Substitutions in a minibinder against NusB

The target was the transcription antitermination protein NusB from Alphaproteobacteria, possibly represented by a single domain. Its site was largely helical, combining nonpolar side chains with polar and acidic ones, and included several loop residues.

Target sequence: MTQIRQMQRPRSVEAKTMARLGAVQALYQMEHAGTGVEAVIREFVDHRLGGEMDGSALHEADDEFFAAIVRGVVEGQRRIDPFIQRHLAEGWTLKRLDATARAILRAGLFELVSRPDIPWRTVVDEYVELANSFFEKGEAEPRFINAVLDATAKEVRADDFGQDGG

Starting binder, 73 residues: MVKIPKGLSKEERRKILRKAAKEYLEKILEKNPELRKYPNIKVAVLATGKVSIMEPELPKIFMKRIKIEEVEQ

In silico complex, binder last:
């Protein structure tokens, strides 16, 4: 009777979206607070980021997927960041990019580069949706994020672009 | 609860939800007046009704699910 039931299929899709949102927030917080990756993951997982609980676990983020993204970005940053850097204007560094946009890009690029089990269209769509959720209409960041993710998908998932069913 | 007409695009849904999210942010600021000193609070609004409030210097992150009722119009 005391067991926590796992989320079902529709809720597992929402749980992964919430995990991605949480990962963006954790990466953002780590840059500004200087908090270590394991401490940030523990804080987020244990506290579920402020919000409404309706007495059901059905609204929880996928903790394992969240942690995989955050760890994967930190561990793979040297492989990931060059994909962002290529798209910056000459003389720009990653530090000058909006910090929210940088976090979105790092998480999305981690999935494109390191999670070939996740369809590239799903990854791009999820992180562009996050960009649209953080930035208002008319801001440049969603288009930049979309351009970087699209270009990276073409580069690192090239086999998928040559296949039927696209 | 926010009532959203069926058949709207994600962007149309986000426009409606941003209004509710601004009200939610204001309620947070009323309950946590020390947060008014942060000039760059960002509000993420997903078409699903998930709202997240983020600022680098916040002592914590606030998340809420806006409950949505889809209605015939």
């Amino acid at each position: 009777m005391t067991q926590i039931r796992q989320m079902q299929r529709p809720r597992s899709v929402e749980a992964k979206t919430m995990a991605r949102l949480g990962a963006v927030q954790a990466l953002y917080q780590m840059e500004h607070a200087g908090t270590g990756v394991e401490a940030v993951i523990r804080e987020f997982v244990d506290h579920r980021l402020g919000g409404e609980m309706d007495g059901s676990a059905l609204h929880e983020a996928d903790d394992e997927f969240f942690a995989a993204i955050v760890r994967g970005v930190v561990e793979g940053q040297r492989r990931i960041d060059p994909f962002i850097q290529r798209h910056l204007a000459e003389g720009w560094t990653l530090k000058r990019l909006d910090a929210t946009a940088r976090a979105i890009l790092r998480a999305g690029l981690f999935e494109l580069v390191s999670r070939p089990d996740i369809p590239w269209r799903t990854v791009v769509d999820e992180y562009v949706e996050l960009a649209n959720s953080f930035f208002e209409k008319g801001e440049a960041e969603p288009r930049f994020i979309n351009a970087v993710l699209d270009a990276t998908a073409k580069e690192v998932r090239a086999d998928d672009f040559g296949q039927d069913g696209g | 609860m926010v009532k959203i007409p069926k058949g709207l695009s994600k962007e149309e849904r986000r426009k409606i939800l941003r209004k509710a999210a601004k009200e939610y942010l204001e309620k947070i600021l009323e309950k946590n007046p020390e947060l008014r000193k942060y000039p760059n609070i960002k509000v993420a609004v997903l078409a699903t009704g998930k709202v997240s409030i983020m600022e680098p210097e916040l002592p914590k992150i606030f998340m809420k699910r806006i409950k949505i009722e889809e209605v015939e119009q």

All structures and binding outcomes below were computed rather than measured. Each design was compared with the best so far, called the working design. Substitutions always refer to the binder.

Design 1. K50L/M54Q changed two residues in the third strand. K50 had formed a salt bridge with target E14 and rested on M18, while M54 lay against target Q25, Y28, T100 and F134. With both in place, the binder was predicted to bind far better, and this became the working design. L50 kept the M18 contact without the salt bridge. Q54 lay against target Q25 and Y28 and hydrogen-bonded to the Q25 backbone. That bond may have helped fix the binder's position, but this comparison could not separate the two substitutions.

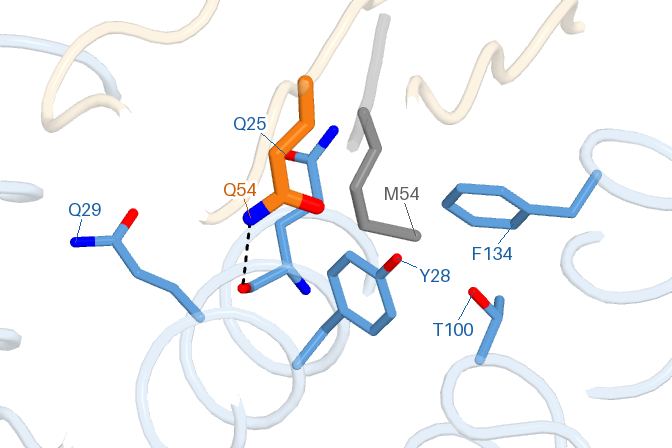
M54Q beside target Q25, Y28, Q29, T100 and F134, with the old side chain gray, the new one orange and target residues blue. The close-ups each come from a single predicted structure, whose polar contacts are dashed; the description keeps to bonds found in a majority of the models.

Design 2. K60L replaced a fourth-strand lysine that only grazed target R48. The prediction was a wash, and K60 was retained. Leucine grazed R48 too, suggesting that charge mattered little at this peripheral position.

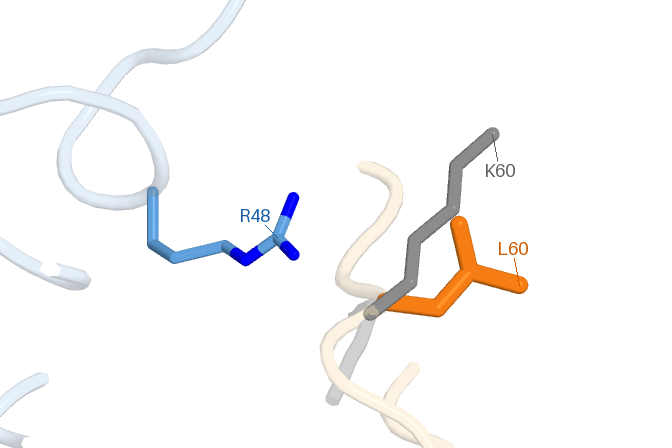
K60L beside target R48.

Design 3. A44G removed a second-strand methyl group that rested on target F134. Given this substitution, the binder was expected to bind far worse, and A44 stayed. Glycine only brushed target S133 and F134. It probably gave up a close nonpolar fit and loosened the strand.

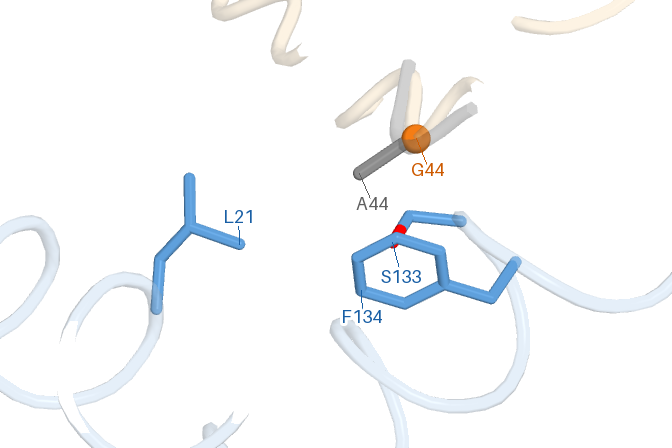
A44G with target L21, S133 and F134.

Design 4. V43M/A44H enlarged neighboring second-strand residues: V43, in faint contact with target S133 and F134, and A44, on F134. With the pair in place, predicted binding was far worse, and both were discarded. No reliable bound arrangement emerged. Histidine may have been too large for the space beside F134, although M43 could also have been responsible.

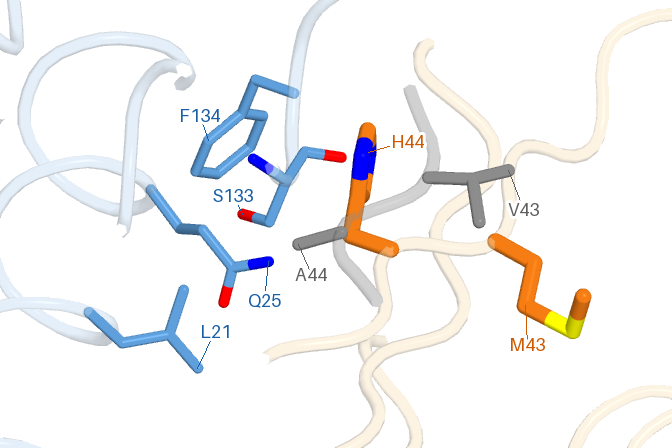
V43M/A44H with target L21, Q25, S133 and F134.

Design 5. T48V exchanged a hydroxyl for a methyl group at a loop residue with no consistent target contact. It was a large predicted setback and was dropped. The binder could no longer be placed with confidence. Target contacts did not explain this, but the hydroxyl may have supported the binder's own loop.

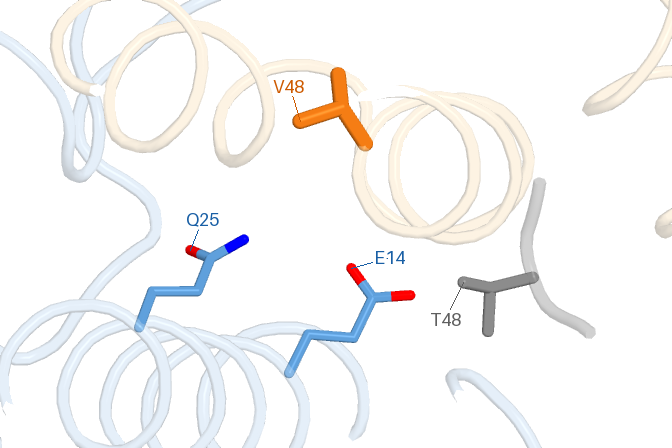
T48V, overlaid on the earlier design's pose, with target E14 and Q25.

Design 6. N40H altered a loop asparagine that lightly touched target Y28. The binder was expected to bind about as well with histidine, so N40 remained. H40 made no lasting target contact, and the faint original one was apparently dispensable.

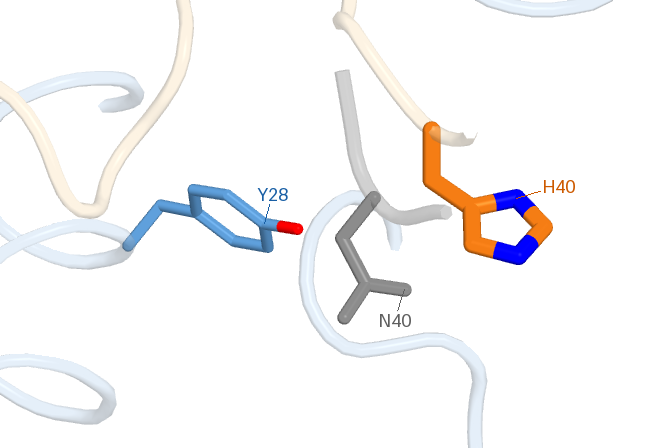
N40H beside target Y28.

Design 7. Q54M restored the starting methionine in place of the glutamine that lay against target Q25 and Y28 and bonded to the Q25 backbone. With M54 back, modelled binding was far worse, and Q54 was kept. The binder's placement became uncertain. Since this variant amounted to K50L alone, L50 was not sufficient for the earlier gain, and the glutamine amide appeared important.

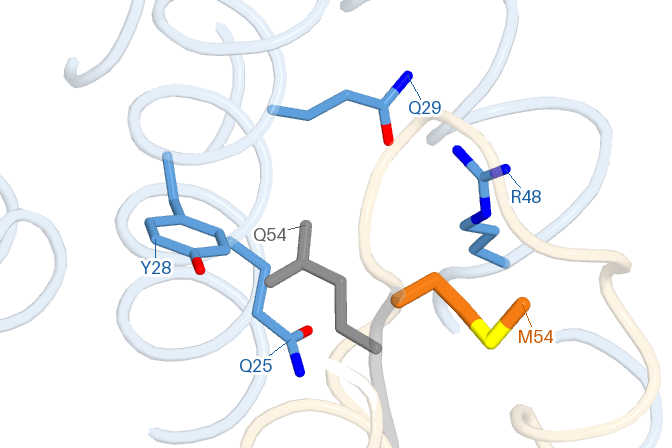
Q54M, overlaid on the earlier design's pose, with target Q25, Y28, Q29 and R48.

Design 8. I66F introduced an aromatic ring at a loop position lacking regular contact with the target. It was a predicted improvement and joined the working design. F66 made no regular contact either, so any benefit was presumably indirect, perhaps through packing within the binder.

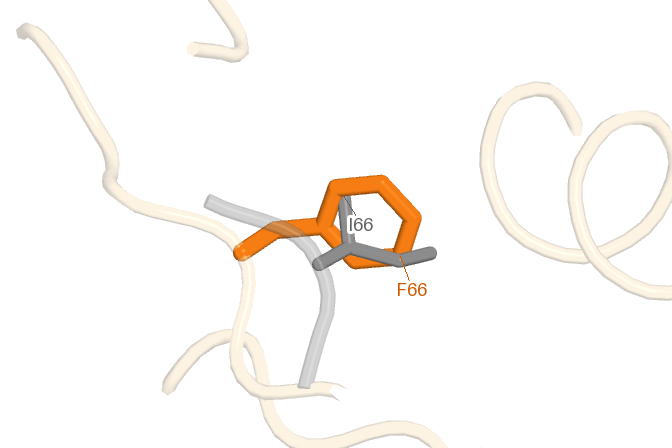
I66F, with no target residue near enough to be drawn.

Design 9. A21G changed a first-helix alanine that did not consistently touch the target. Given glycine here, the binder was expected to bind far worse, and A21 was retained. G21 also stayed clear, but contacts shifted elsewhere. Binder R18 gained a hydrogen bond to the target S133 backbone, binder K22 paired with target E136, and binder K42 moved from target Y28 to T100. Binder Q54 lost its bond to target Q25, and binder I61 lost its packing there. Glycine tends to destabilize helices, which may have disturbed the binding face.

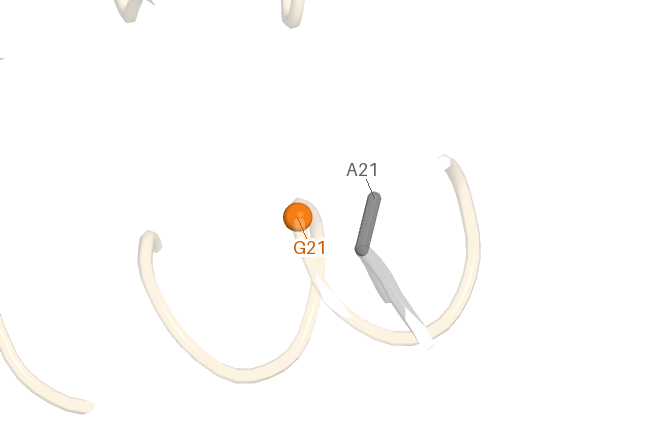
A21G, with no target residue within drawing range.

Design 10. N40F replaced the loop asparagine at the edge of target Y28. With phenylalanine in place, predicted binding was far worse, and N40 stayed. No dependable complex was obtained. Histidine had been tolerated before I66F was added, so this position may accept a polar ring but not a larger, nonpolar one.

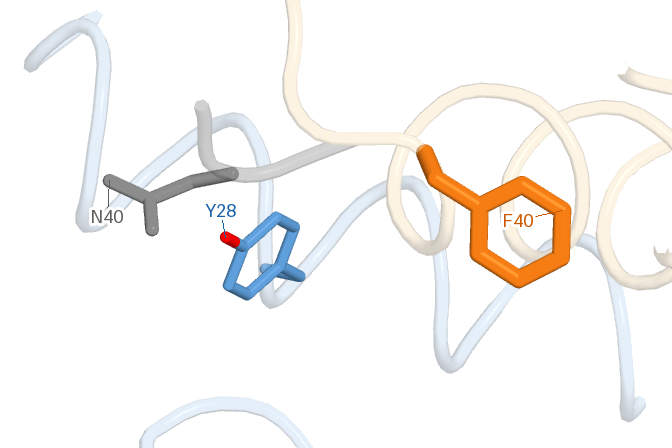
N40F, overlaid on the earlier design's pose, with target Y28.

Design 11. L46M changed a second-strand leucine resting on target S133. It was computed to be a large setback and was not adopted. The binding orientation became unclear. Both residues are nonpolar, so leucine's shorter, branched shape may have been what suited this spot.

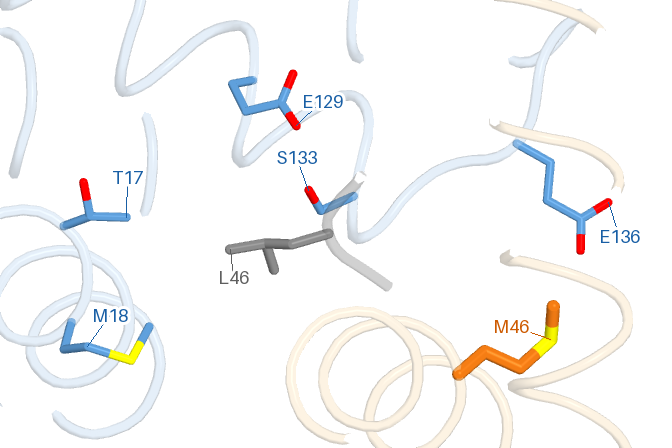
L46M, overlaid on the earlier design's pose, with target T17, M18, E129, S133 and E136.

Design 12. P56W/M63Q replaced a loop proline lying on target Y28 and H32 and a fourth-strand methionine. In the working design, M63 lay on target M53 and L58 and shared a backbone hydrogen bond with target D54. Given both substitutions, the binder was expected to bind far worse, and neither was kept. The binder shifted, W56 met target Q29 and R48, and Q63 had no stable contact. The salt bridge from binder K42 to target D98 also disappeared. Added bulk at 56, lost nonpolar packing at 63, or both could have been responsible.

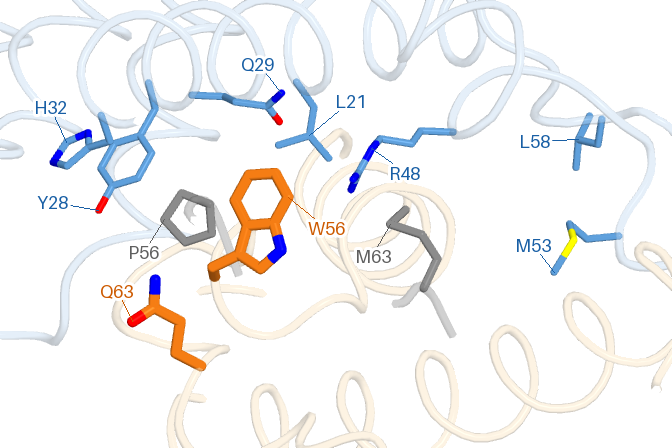
P56W/M63Q with target Y28, Q29, H32, R48, M53 and L58.

Design 13. P59G removed a fourth-strand proline that sat against target Q29 and E43. With glycine in place, the binder was predicted to bind better, and this became the working design. G59 only skimmed those two residues. The gain therefore seemed to come from something other than packing here, possibly a freer backbone or relief of crowding.

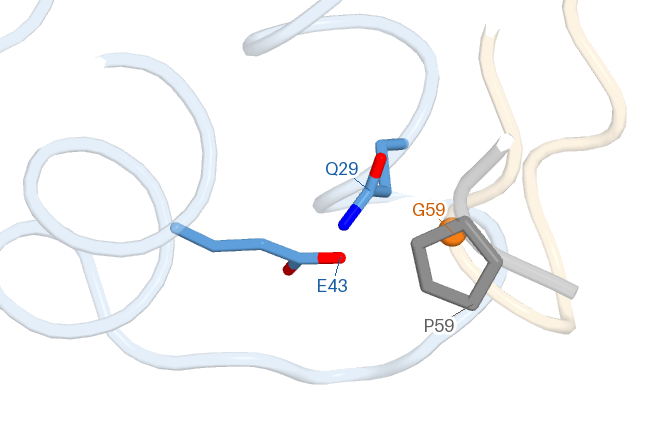
P59G with target Q29 and E43.

Design 14. K10M/P56F changed a first-helix lysine in slight contact with target E129 and the proline now lying on target Y28, Q29 and H32. The pair was a large predicted setback and was discarded. M10 remained marginal to E129, while F56 kept Y28 and H32 but lost Q29. Binder I61 gained contact with target L49. However, binder R14 lost its bond to the target N132 backbone, and binder N40 lost a backbone bond to target Y28 and contact with H32. The larger ring may have displaced the adjacent loop, but it was not tested alone.

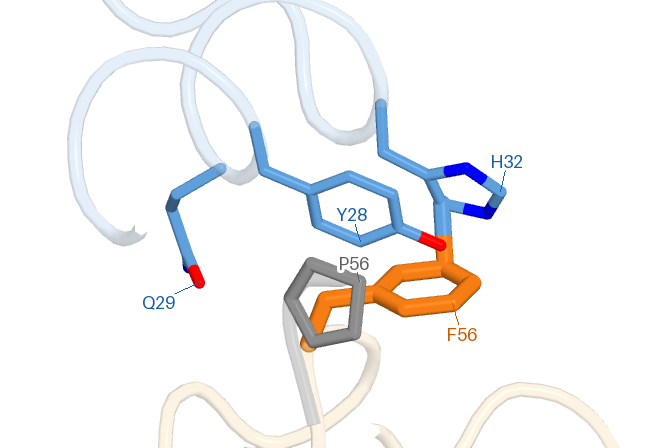
P56F with target Y28, Q29 and H32.

Design 15. F62L shortened a fourth-strand residue lying against target E52. Given leucine, the binder was expected to bind worse, and F62 was retained. L62 touched target M53 instead. Binder R18 gained a bond to the target S133 backbone, and binder K22 paired with target E136. Binder R14 lost its bond to the target N132 backbone, and binder V45 lost a bond to target S133. The broad ring may have helped hold the binder in position.

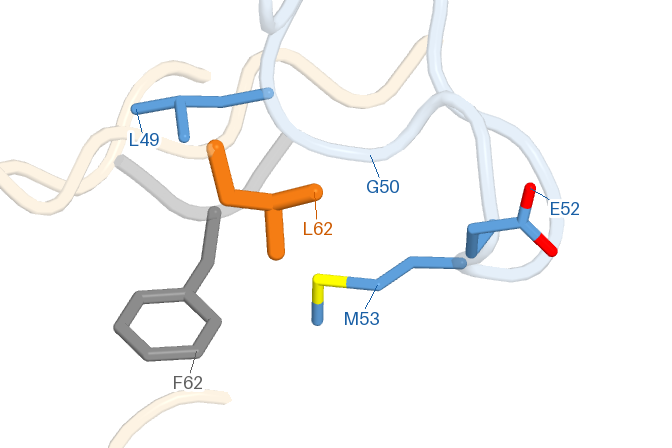
F62L with target L49, G50, E52 and M53.

Design 16. Q54L replaced the glutamine that touched target Q25 and bonded to its backbone. With leucine in place, modelled binding was far worse, and Q54 stayed. No trustworthy placement was found. Like methionine, leucine has no side-chain amide to supply that bond.

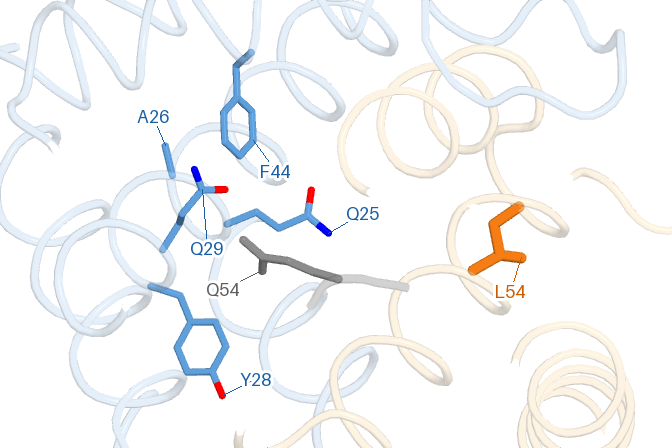
Q54L, overlaid on the earlier design's pose, with target Q25, A26, Y28, Q29 and F44.

Design 17. Q54F put an aromatic ring in place of the same glutamine at target Q25. It was a large predicted setback and was dropped. The bound position was again uncertain. Nonpolar side chains of three different shapes had now fared alike, pointing to the missing hydrogen bond as a likely common cause.

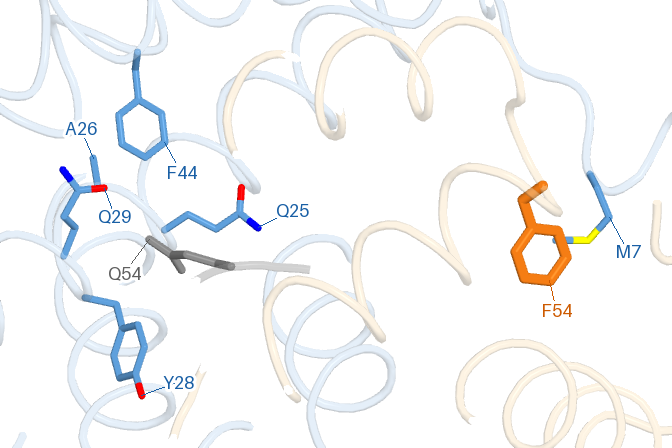
Q54F, overlaid on the earlier design's pose, with target M7, Q25, A26, Y28, Q29 and F44.

The best overall was design 13, carrying K50L/M54Q/P59G/I66F. It had a confidently modelled interface and was predicted to bind far better than the starting binder.

Final sequence: MVKIPKGLSKEERRKILRKAAKEYLEKILEKNPELRKYPNIKVAVLATGLVSIQEPELGKIFMKRFKIEEVEQ

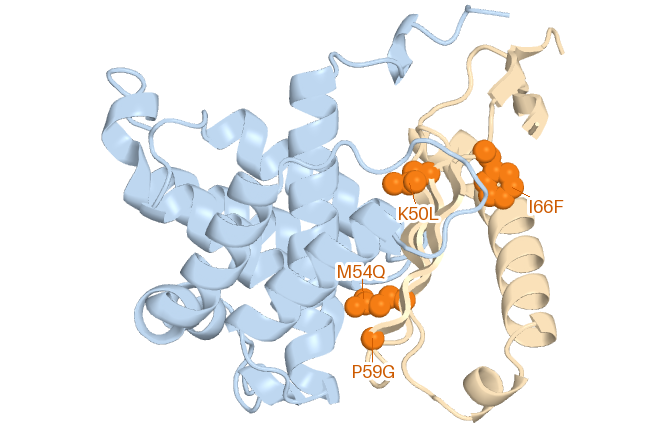
The final complex, with the target pale blue, the binder pale orange and side chains differing from the start as orange spheres.

The predictions favored a binder that engaged target Q25 through hydrogen bonds from S52 and, most clearly, Q54. They also favored a closely fitted second strand, with small A44 on target F134, branched L46 on target S133, and the V45 backbone bonded to S133. Further packing came from binder L50 on target M18 and L58, P56 on target Y28, Q29 and H32, I61 on target Q25 and F44, and aromatic F62 on target E52. Basic binder residues met the acidic target, pairing R14 with E129, K42 with D98 and R65 with E14, while binder R18 bonded to the target backbone at N132 and F135. These basic residues were not varied.

Glycine at binder position 59 and phenylalanine at 66 were favored despite little or no target contact. The predictions argued against nonpolar residues at 54, glycine at 21 or 44, phenylalanine at 40, methionine at 46, valine at 48 and leucine at 62. Bulky rings at 44 and 56 also looked unfavorable, although they were tested only alongside other substitutions.